A tyrosine on one helix of Csm2, a subunit of type III-A CRISPR complexes, stood out at the site studied here: in the starting model, it was touched by all three complementarity-determining regions (CDRs) of a 113-residue nanobody. All structures and effects on binding described here came from computation, not measurement.

Target sequence: MSNGGLPKIVFWADEKAEMINPDLFSTVAEAWAKKIKEVGKIAKDKNKISQIRKFYDEVLLFSDRVKNEDQFKKMLPYLKMLNAKAAYADGRNHITKEFKDFIQDCVSLVNTKKDFDIFVKFFEAFMGFYRYYDELFDRRMRR

Starting nanobody sequence: QVQLQESGGGLVQPGGSLRLSCAASGTDYLGPVLGWYRQAPGKERELVASILSSGRTIYAESVEGRFTISRDNVKNTLYLQMNSLKPEDTAMYYCRDFFRDSWGQGTQVTVSS

Predicted starting complex, target first:
Amino acid sequence: MSNGGLPKIVFWADEKAEMINPDLFSTVAEAWAKKIKEVGKIAKDKNKISQIRKFYDEVLLFSDRVKNEDQFKKMLPYLKMLNAKAAYADGRNHITKEFKDFIQDCVSLVNTKKDFDIFVKFFEAFMGFYRYYDELFDRRMRR
Amino acid sequence: QVQLQESGGGLVQPGGSLRLSCAASGTDYLGPVLGWYRQAPGKERELVASILSSGRTIYAESVEGRFTISRDNVKNTLYLQMNSLKPEDTAMYYCRDFFRDSWGQGTQVTVSS
């Protein structure tokens, strides 16, 4: 097991060969989703799915509008504003440091349109596991 | 636009068995996390069983050992085999795709002598 229990977020197994990390949409996405939900429950119900979804929905809006590398490069500064939005949400006690770190780590890996496309799919996988753990923890912790 | 449709419910005697099916349409593949829920009259909807694409399964304590969740990725179908049915299993049963956040319409299971 890794120190701290979280796998490193790495998009590419081999970027030159365009080979995506085979664990990214499964083991990595699940581990981060489980941890972020866990720490949110401990911190008096931070990281509510509605707060997490705001970030995912914004990524989807970028995805709908960015169709090529030229559009991506023009939109990259606005994608990086997610870091400021996460810092603001953390300062408002809506999210924990772990979710803020998740956003910062992911955004730091996005330098090309291909990176962004992987990020969109990774966040989608994360949200799917987040919905699952949100349900699972609520059923077991609502006493 | 994914649509889920449950089938296989009905009236069964205590100790009997039923197999529920949940067919997915509007997609080429099932989502990586699927589940069965049930809702008895006057109670909240509860997660009964879940299955991940890895094959890992989780069951509610009340059904463990009696119910088996499975998936057929070729037929795009989720199943719930329910054995040794009890009157307290009477409920409307729903399938859920967690990634798409979609639900079926439900199929009624009634366990009564």

Residues were numbered sequentially along each chain, without an antibody numbering scheme. The tyrosine, Tyr132, lay near the target's Ala125, Gly128 and Phe129, with the charged Arg131, Glu135 and Arg139 alongside. Each trial mutated the best design so far, called the template, and was compared with it.

## Trial 1: S50L

The nanobody's Ser50, in CDR2, packed against the target's Tyr132 and hydrogen-bonded to it. Replacing it with leucine was predicted to weaken binding, and the starting design remained the template. The variant could not be placed reliably on the target. Leucine is larger and lacks a hydroxyl, so crowding or loss of the hydrogen bond may have been responsible.

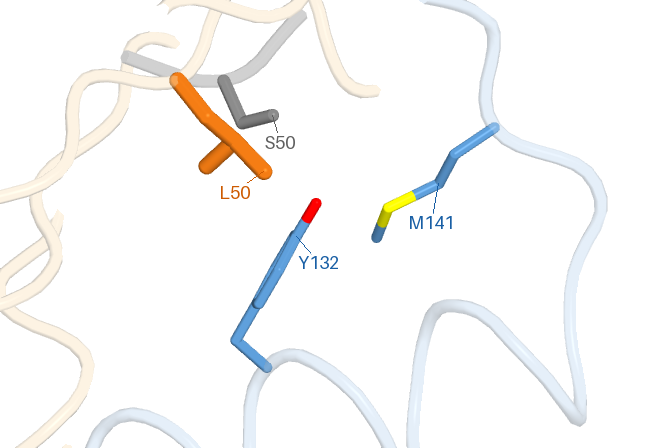
S50L near the target's Tyr132 and Met141, with the old side chain in gray, the new one in orange and target residues in blue. The close-ups each come from a single predicted structure, whose polar contacts are dashed; the text goes by what most predictions agree on, which may be fewer bonds.

## Trial 2: F99W/D101W

Both mutations fell in CDR3. Phe99 lay against the target's Ala125, Gly128 and Phe129 and made a backbone hydrogen bond to Arg131, which Asp101 also touched. The pair was predicted to diminish binding and was discarded. No dependable pose emerged. The tryptophans may have been too bulky, or the loss of a negative charge beside Arg131 may have mattered.

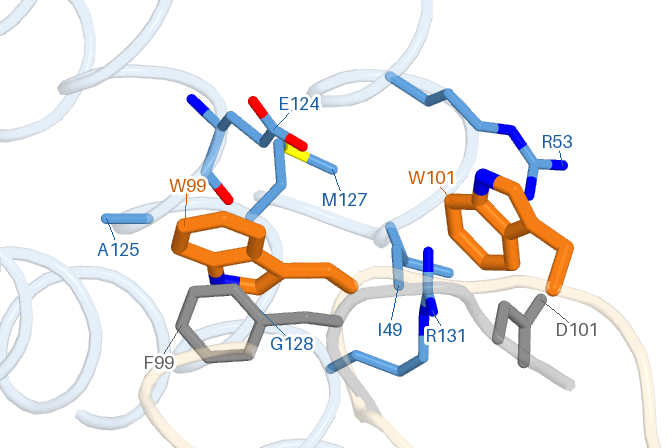
F99W/D101W with target residues including Arg53, Ala125, Gly128 and Arg131.

## Trial 3: L52Y/D101T

Leu52 of CDR2 rested on the target's Tyr132, and Asp101 on Arg131. Changing them to tyrosine and threonine was predicted to weaken binding, so neither was kept. The modelled complex was too uncertain to supply new contacts. A larger ring beside Tyr132 and removal of the carboxylate were both plausible causes.

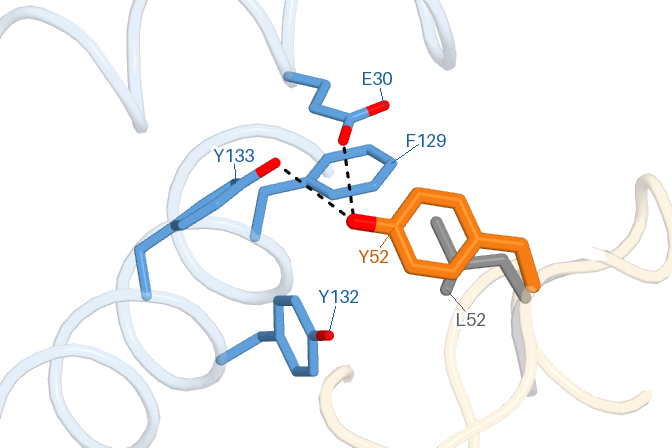
L52Y with the target's Glu30, Phe129, Tyr132 and Tyr133.

## Trial 4: F98Y/D101Q

Phe98 of CDR3 packed against the target's Arg131, Tyr132 and Glu135, and its backbone hydrogen-bonded to Arg131. It became tyrosine, while Asp101, also against Arg131, became glutamine. Binding was predicted to weaken, leaving the template unchanged. The binding arrangement was unresolved. Like the previous two trials, this one removed the charge at position 101, but always alongside another mutation, so that charge could not be singled out.

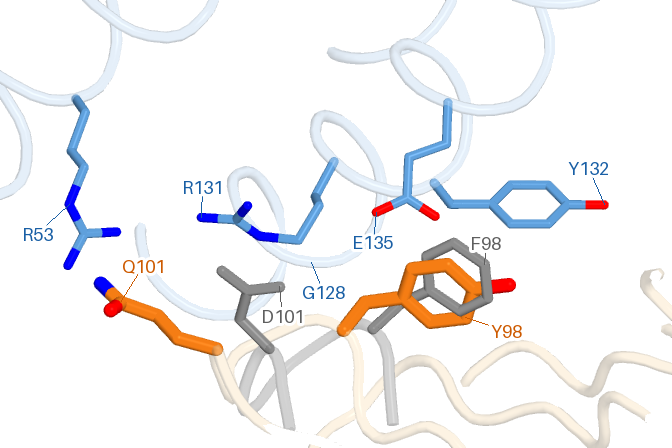
F98Y/D101Q with the target's Arg53, Gly128, Arg131, Tyr132 and Glu135.

## Trial 5: F98S

Here Phe98 alone was changed, exchanging the ring that met the target's Arg131, Tyr132 and Glu135 for serine. The mutation was predicted to diminish binding and was dropped. Although no trustworthy pose was available, a small polar side chain probably could not replace the ring's broad packing surface.

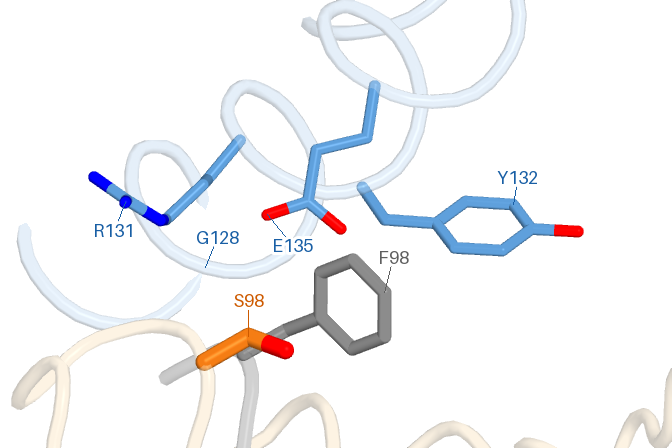
F98S with the target's Gly128, Arg131, Tyr132 and Glu135.

## Trial 6: I58D/F99I

Ile58 of CDR2 touched the target's Leu136, while Phe99 covered Ala125, Gly128 and Phe129. Together, aspartate at 58 and isoleucine at 99 were predicted to strengthen binding, and the variant became the template.

The pose shifted, and Asp58 formed salt bridges with the target's Arg139 and Arg140. Ile99 retained the old packing and the backbone hydrogen bond to Arg131, and also reached Glu124. An acid plausibly suited the arginine-rich edge of the site, and a smaller hydrophobic residue may have fitted the helix better, but their contributions were not separated.

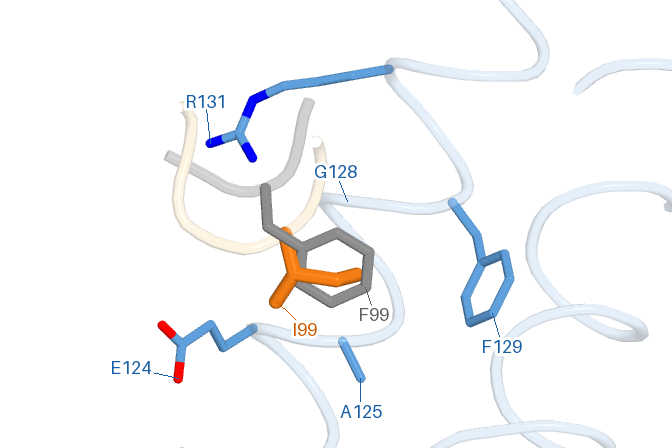
F99I with the target's Glu124, Ala125, Gly128, Phe129 and Arg131.

## Trial 7: V33I

Val33 of CDR1 packed against the target's Phe129 and Tyr132. Lengthening it to isoleucine was predicted to boost binding, and the mutation was carried forward. Ile33 kept those contacts and added Gly128. Elsewhere, the nanobody's Glu61 gained a salt bridge with Arg143, while Ile99 lost touch with Phe129. Because glycine has no side chain, the extra carbon probably filled space left open on the helix surface.

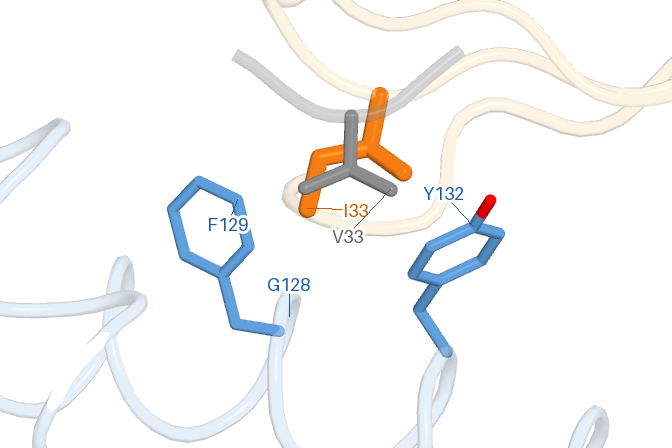
V33I with the target's Gly128, Phe129 and Tyr132.

## Trial 8: S50L

Leucine was tested again at position 50, now in the updated template, where serine still packed against and hydrogen-bonded to the target's Tyr132. This time it was predicted to weaken binding greatly, and Ser50 was retained. Again the complex could not be modelled with confidence. The result in both backgrounds suggested that this position needed a small side chain, a hydroxyl, or both.

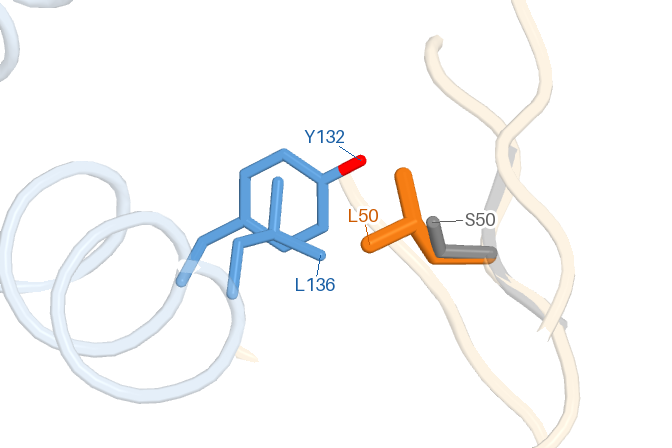
S50L, with the variant laid onto the earlier design's pose, beside the target's Tyr132 and Leu136.

## Trial 9: F98L

In the template, Phe98 contacted the target's Gly128, Arg131 and Tyr132 and kept its backbone hydrogen bond to Arg131. Leucine in its place was predicted to diminish binding sharply and was not adopted. The variant's position on the target was uncertain. Hydrophobicity alone appeared insufficient, perhaps because a flat ring lies against arginine and tyrosine better than a branched chain does.

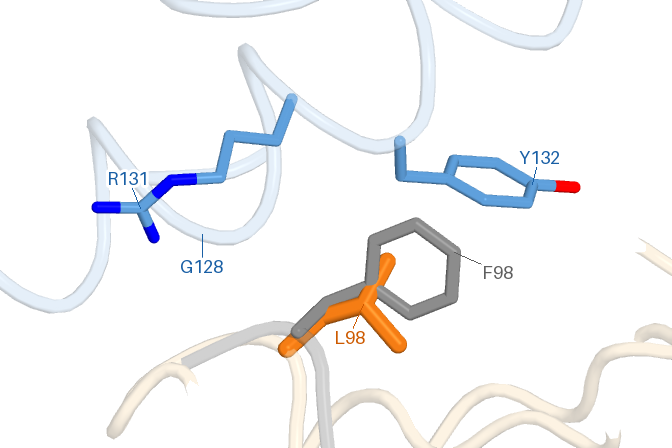
F98L with the target's Gly128, Arg131 and Tyr132.

## Trial 10: S54D

Ser54 of CDR2 had no consistent contact with the target. Its replacement by aspartate was predicted to strengthen binding and entered the template. Asp54 made no lasting contact either, so the contacts did not explain the gain.

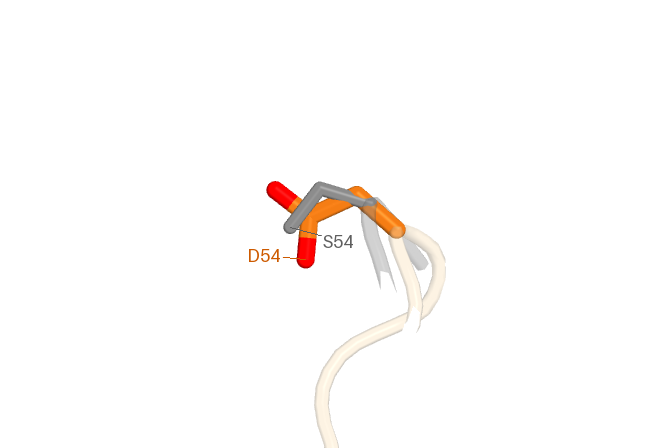
S54D, with no target residue close enough to be drawn.

## Trial 11: Y59H/F98W

Tyr59 of CDR2 only grazed the target's Arg139, whereas Phe98 packed against Arg131 and Tyr132. Histidine and tryptophan at these positions were predicted to weaken binding, and the template stood.

In a shifted pose, His59 had no persistent contact. Trp98 left Tyr132 and lay against the target's Ile49, Arg53, Met127 and Arg131, its backbone now bonding to Arg53. Ile99 lost its Glu124 contact and its hydrogen bond to Arg131, and Asp101 no longer packed on Arg131. The larger ring may have displaced CDR3, although Y59H could have contributed.

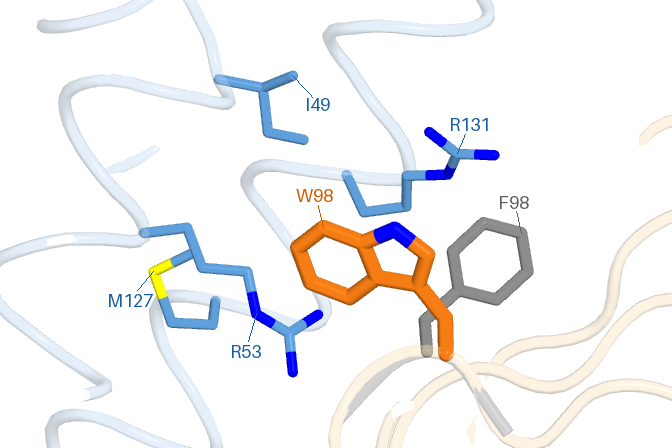
F98W, with the old binder laid onto the new pose, beside the target's Ile49, Arg53, Met127 and Arg131.

## Trial 12: I33F

Ile33, which sat against the target's Gly128, Phe129 and Tyr132, was enlarged to phenylalanine. This was predicted to diminish binding markedly, so isoleucine stayed.

The nanobody moved, with Phe33 touching Arg131 and Tyr132. Its Tyr29 gained a hydrogen bond to Glu124, and Pro32 met Glu124 and Gly128. However, framework Tyr37 lost its packing and hydrogen bond with Glu135, and Ser50 lost its bond to Tyr132. The ring was probably too large for the space that isoleucine filled.

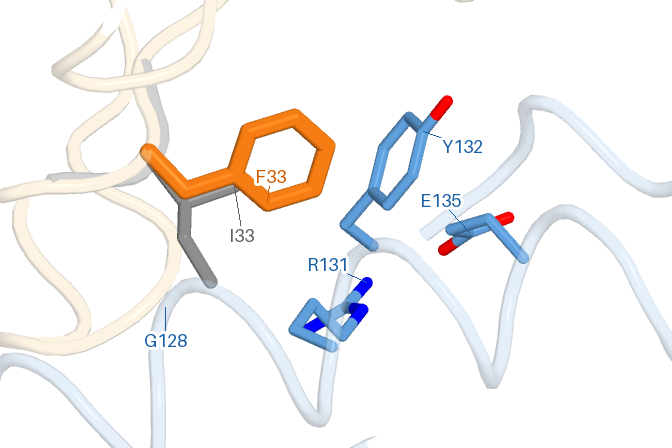
I33F, with the old binder laid onto the new pose, beside the target's Gly128, Arg131, Tyr132 and Glu135.

## Trial 13: F98D

Aspartate replaced the Phe98 ring that packed against the target's Arg131 and Tyr132. Binding was predicted to weaken substantially, and the mutation was set aside.

Asp98 formed a salt bridge with Arg131 and a backbone hydrogen bond to Arg53, but the pose changed. Pro32 reached Glu124 and Gly128, Ile33 exchanged Phe129 for Arg131, and Tyr37 separated from Glu135. A new charge pair apparently could not compensate for the lost aromatic packing.

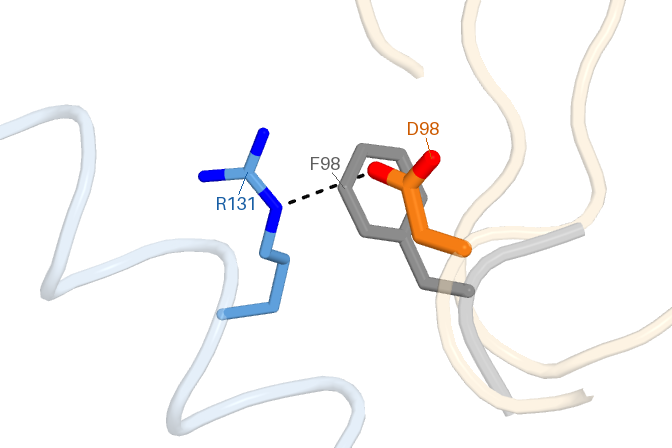
F98D, with the old binder laid onto the new pose, beside the target's Arg131.

## Trial 14: I33T/F98I

Ile33 covered the target's Gly128, Phe129 and Tyr132, and Phe98 met Arg131 and Tyr132. Converting them to threonine and isoleucine was predicted to diminish binding greatly, and both were rejected. The nanobody took a different pose, in which Thr33 merely brushed Gly128 and Arg131, and Ile98 packed only on Arg131. Neither touched Tyr132, suggesting that the pair had dismantled the hydrophobic center of the interface.

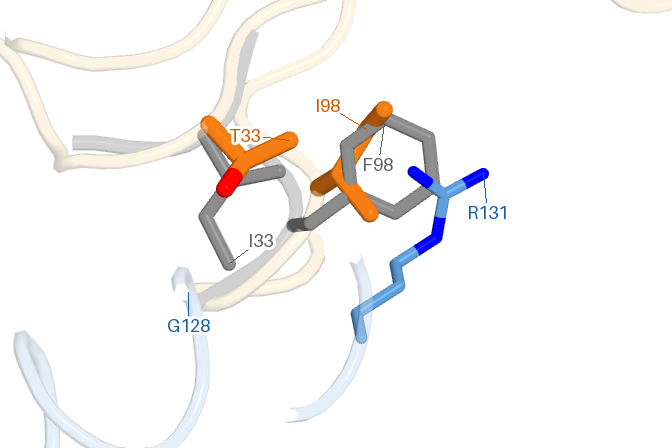
I33T/F98I, with the old binder laid onto the new pose, beside the target's Gly128 and Arg131.

## Trial 15: Y29I/P32G

Neither Tyr29 nor Pro32, both in CDR1, was in sustained contact with the target. Isoleucine and glycine at these positions were predicted to boost binding, and both were kept. The new residues also lacked stable contacts, leaving the gain unexplained. Glycine may have relaxed the loop next to Ile33, but neither mutation was tested alone.

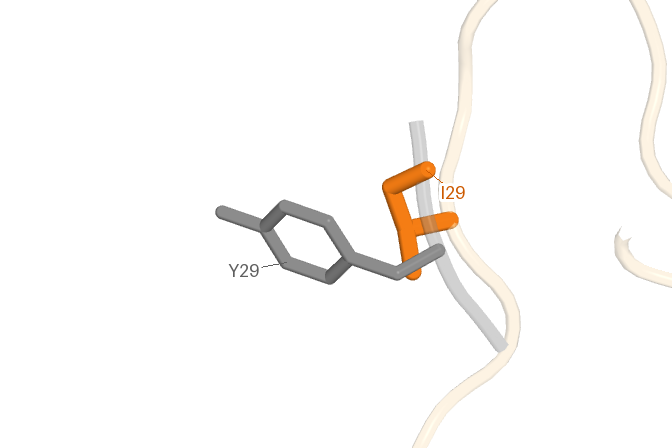
Y29I, with the old binder laid onto the new pose and no target residue close enough to be drawn.

## Final design

The best design carried Y29I/P32G/V33I/S54D/I58D/F99I. It was predicted to bind far more strongly than the starting nanobody, and its interface was modelled with confidence.

Final nanobody sequence: QVQLQESGGGLVQPGGSLRLSCAASGTDILGGILGWYRQAPGKERELVASILSDGRTDYAESVEGRFTISRDNVKNTLYLQMNSLKPEDTAMYYCRDFIRDSWGQGTQVTVSS

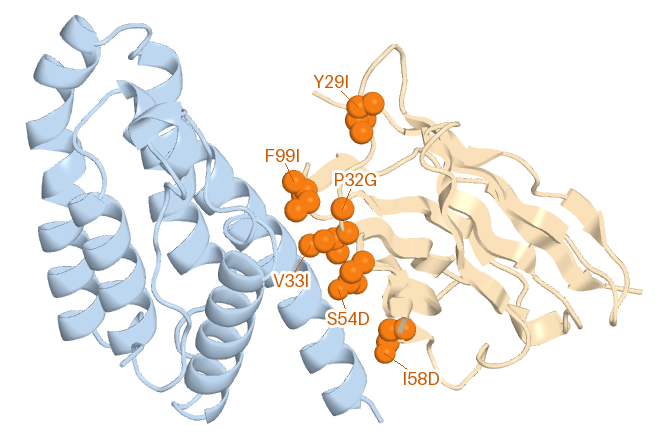
The final complex, with the target in pale blue, the nanobody in pale orange and side chains that differ from the start as orange spheres.

## What the target favored

The predictions favored close packing around the target's Tyr132, supplied by the nanobody's Ile33, Ser50, Leu52 and Phe98. Position 98 did best with phenylalanine, position 50 with a small hydrogen-bonding side chain, and position 33 with isoleucine rather than valine or phenylalanine. Ile99 covered Glu124 and Ala125, and the backbones of residues 98 and 99 hydrogen-bonded to Arg131.

Around this center, the models favored complementary charges: the nanobody's Asp58 paired with Arg139, Asp101 with Arg53 and Arg131, and Arg56 with Glu30. Framework Tyr37 and Leu47 packed against Glu135, with Tyr37 adding a hydrogen bond. The nanobody's Arg96 remained near the like-charged Arg131, a possible repulsion that went untested.

The predictions argued against replacing Phe98, putting leucine at 50 or placing an aromatic ring at 33. Less certainly, because these mutations came in pairs, they also disfavored larger rings at 52 and 99 and removal of the acid at 101.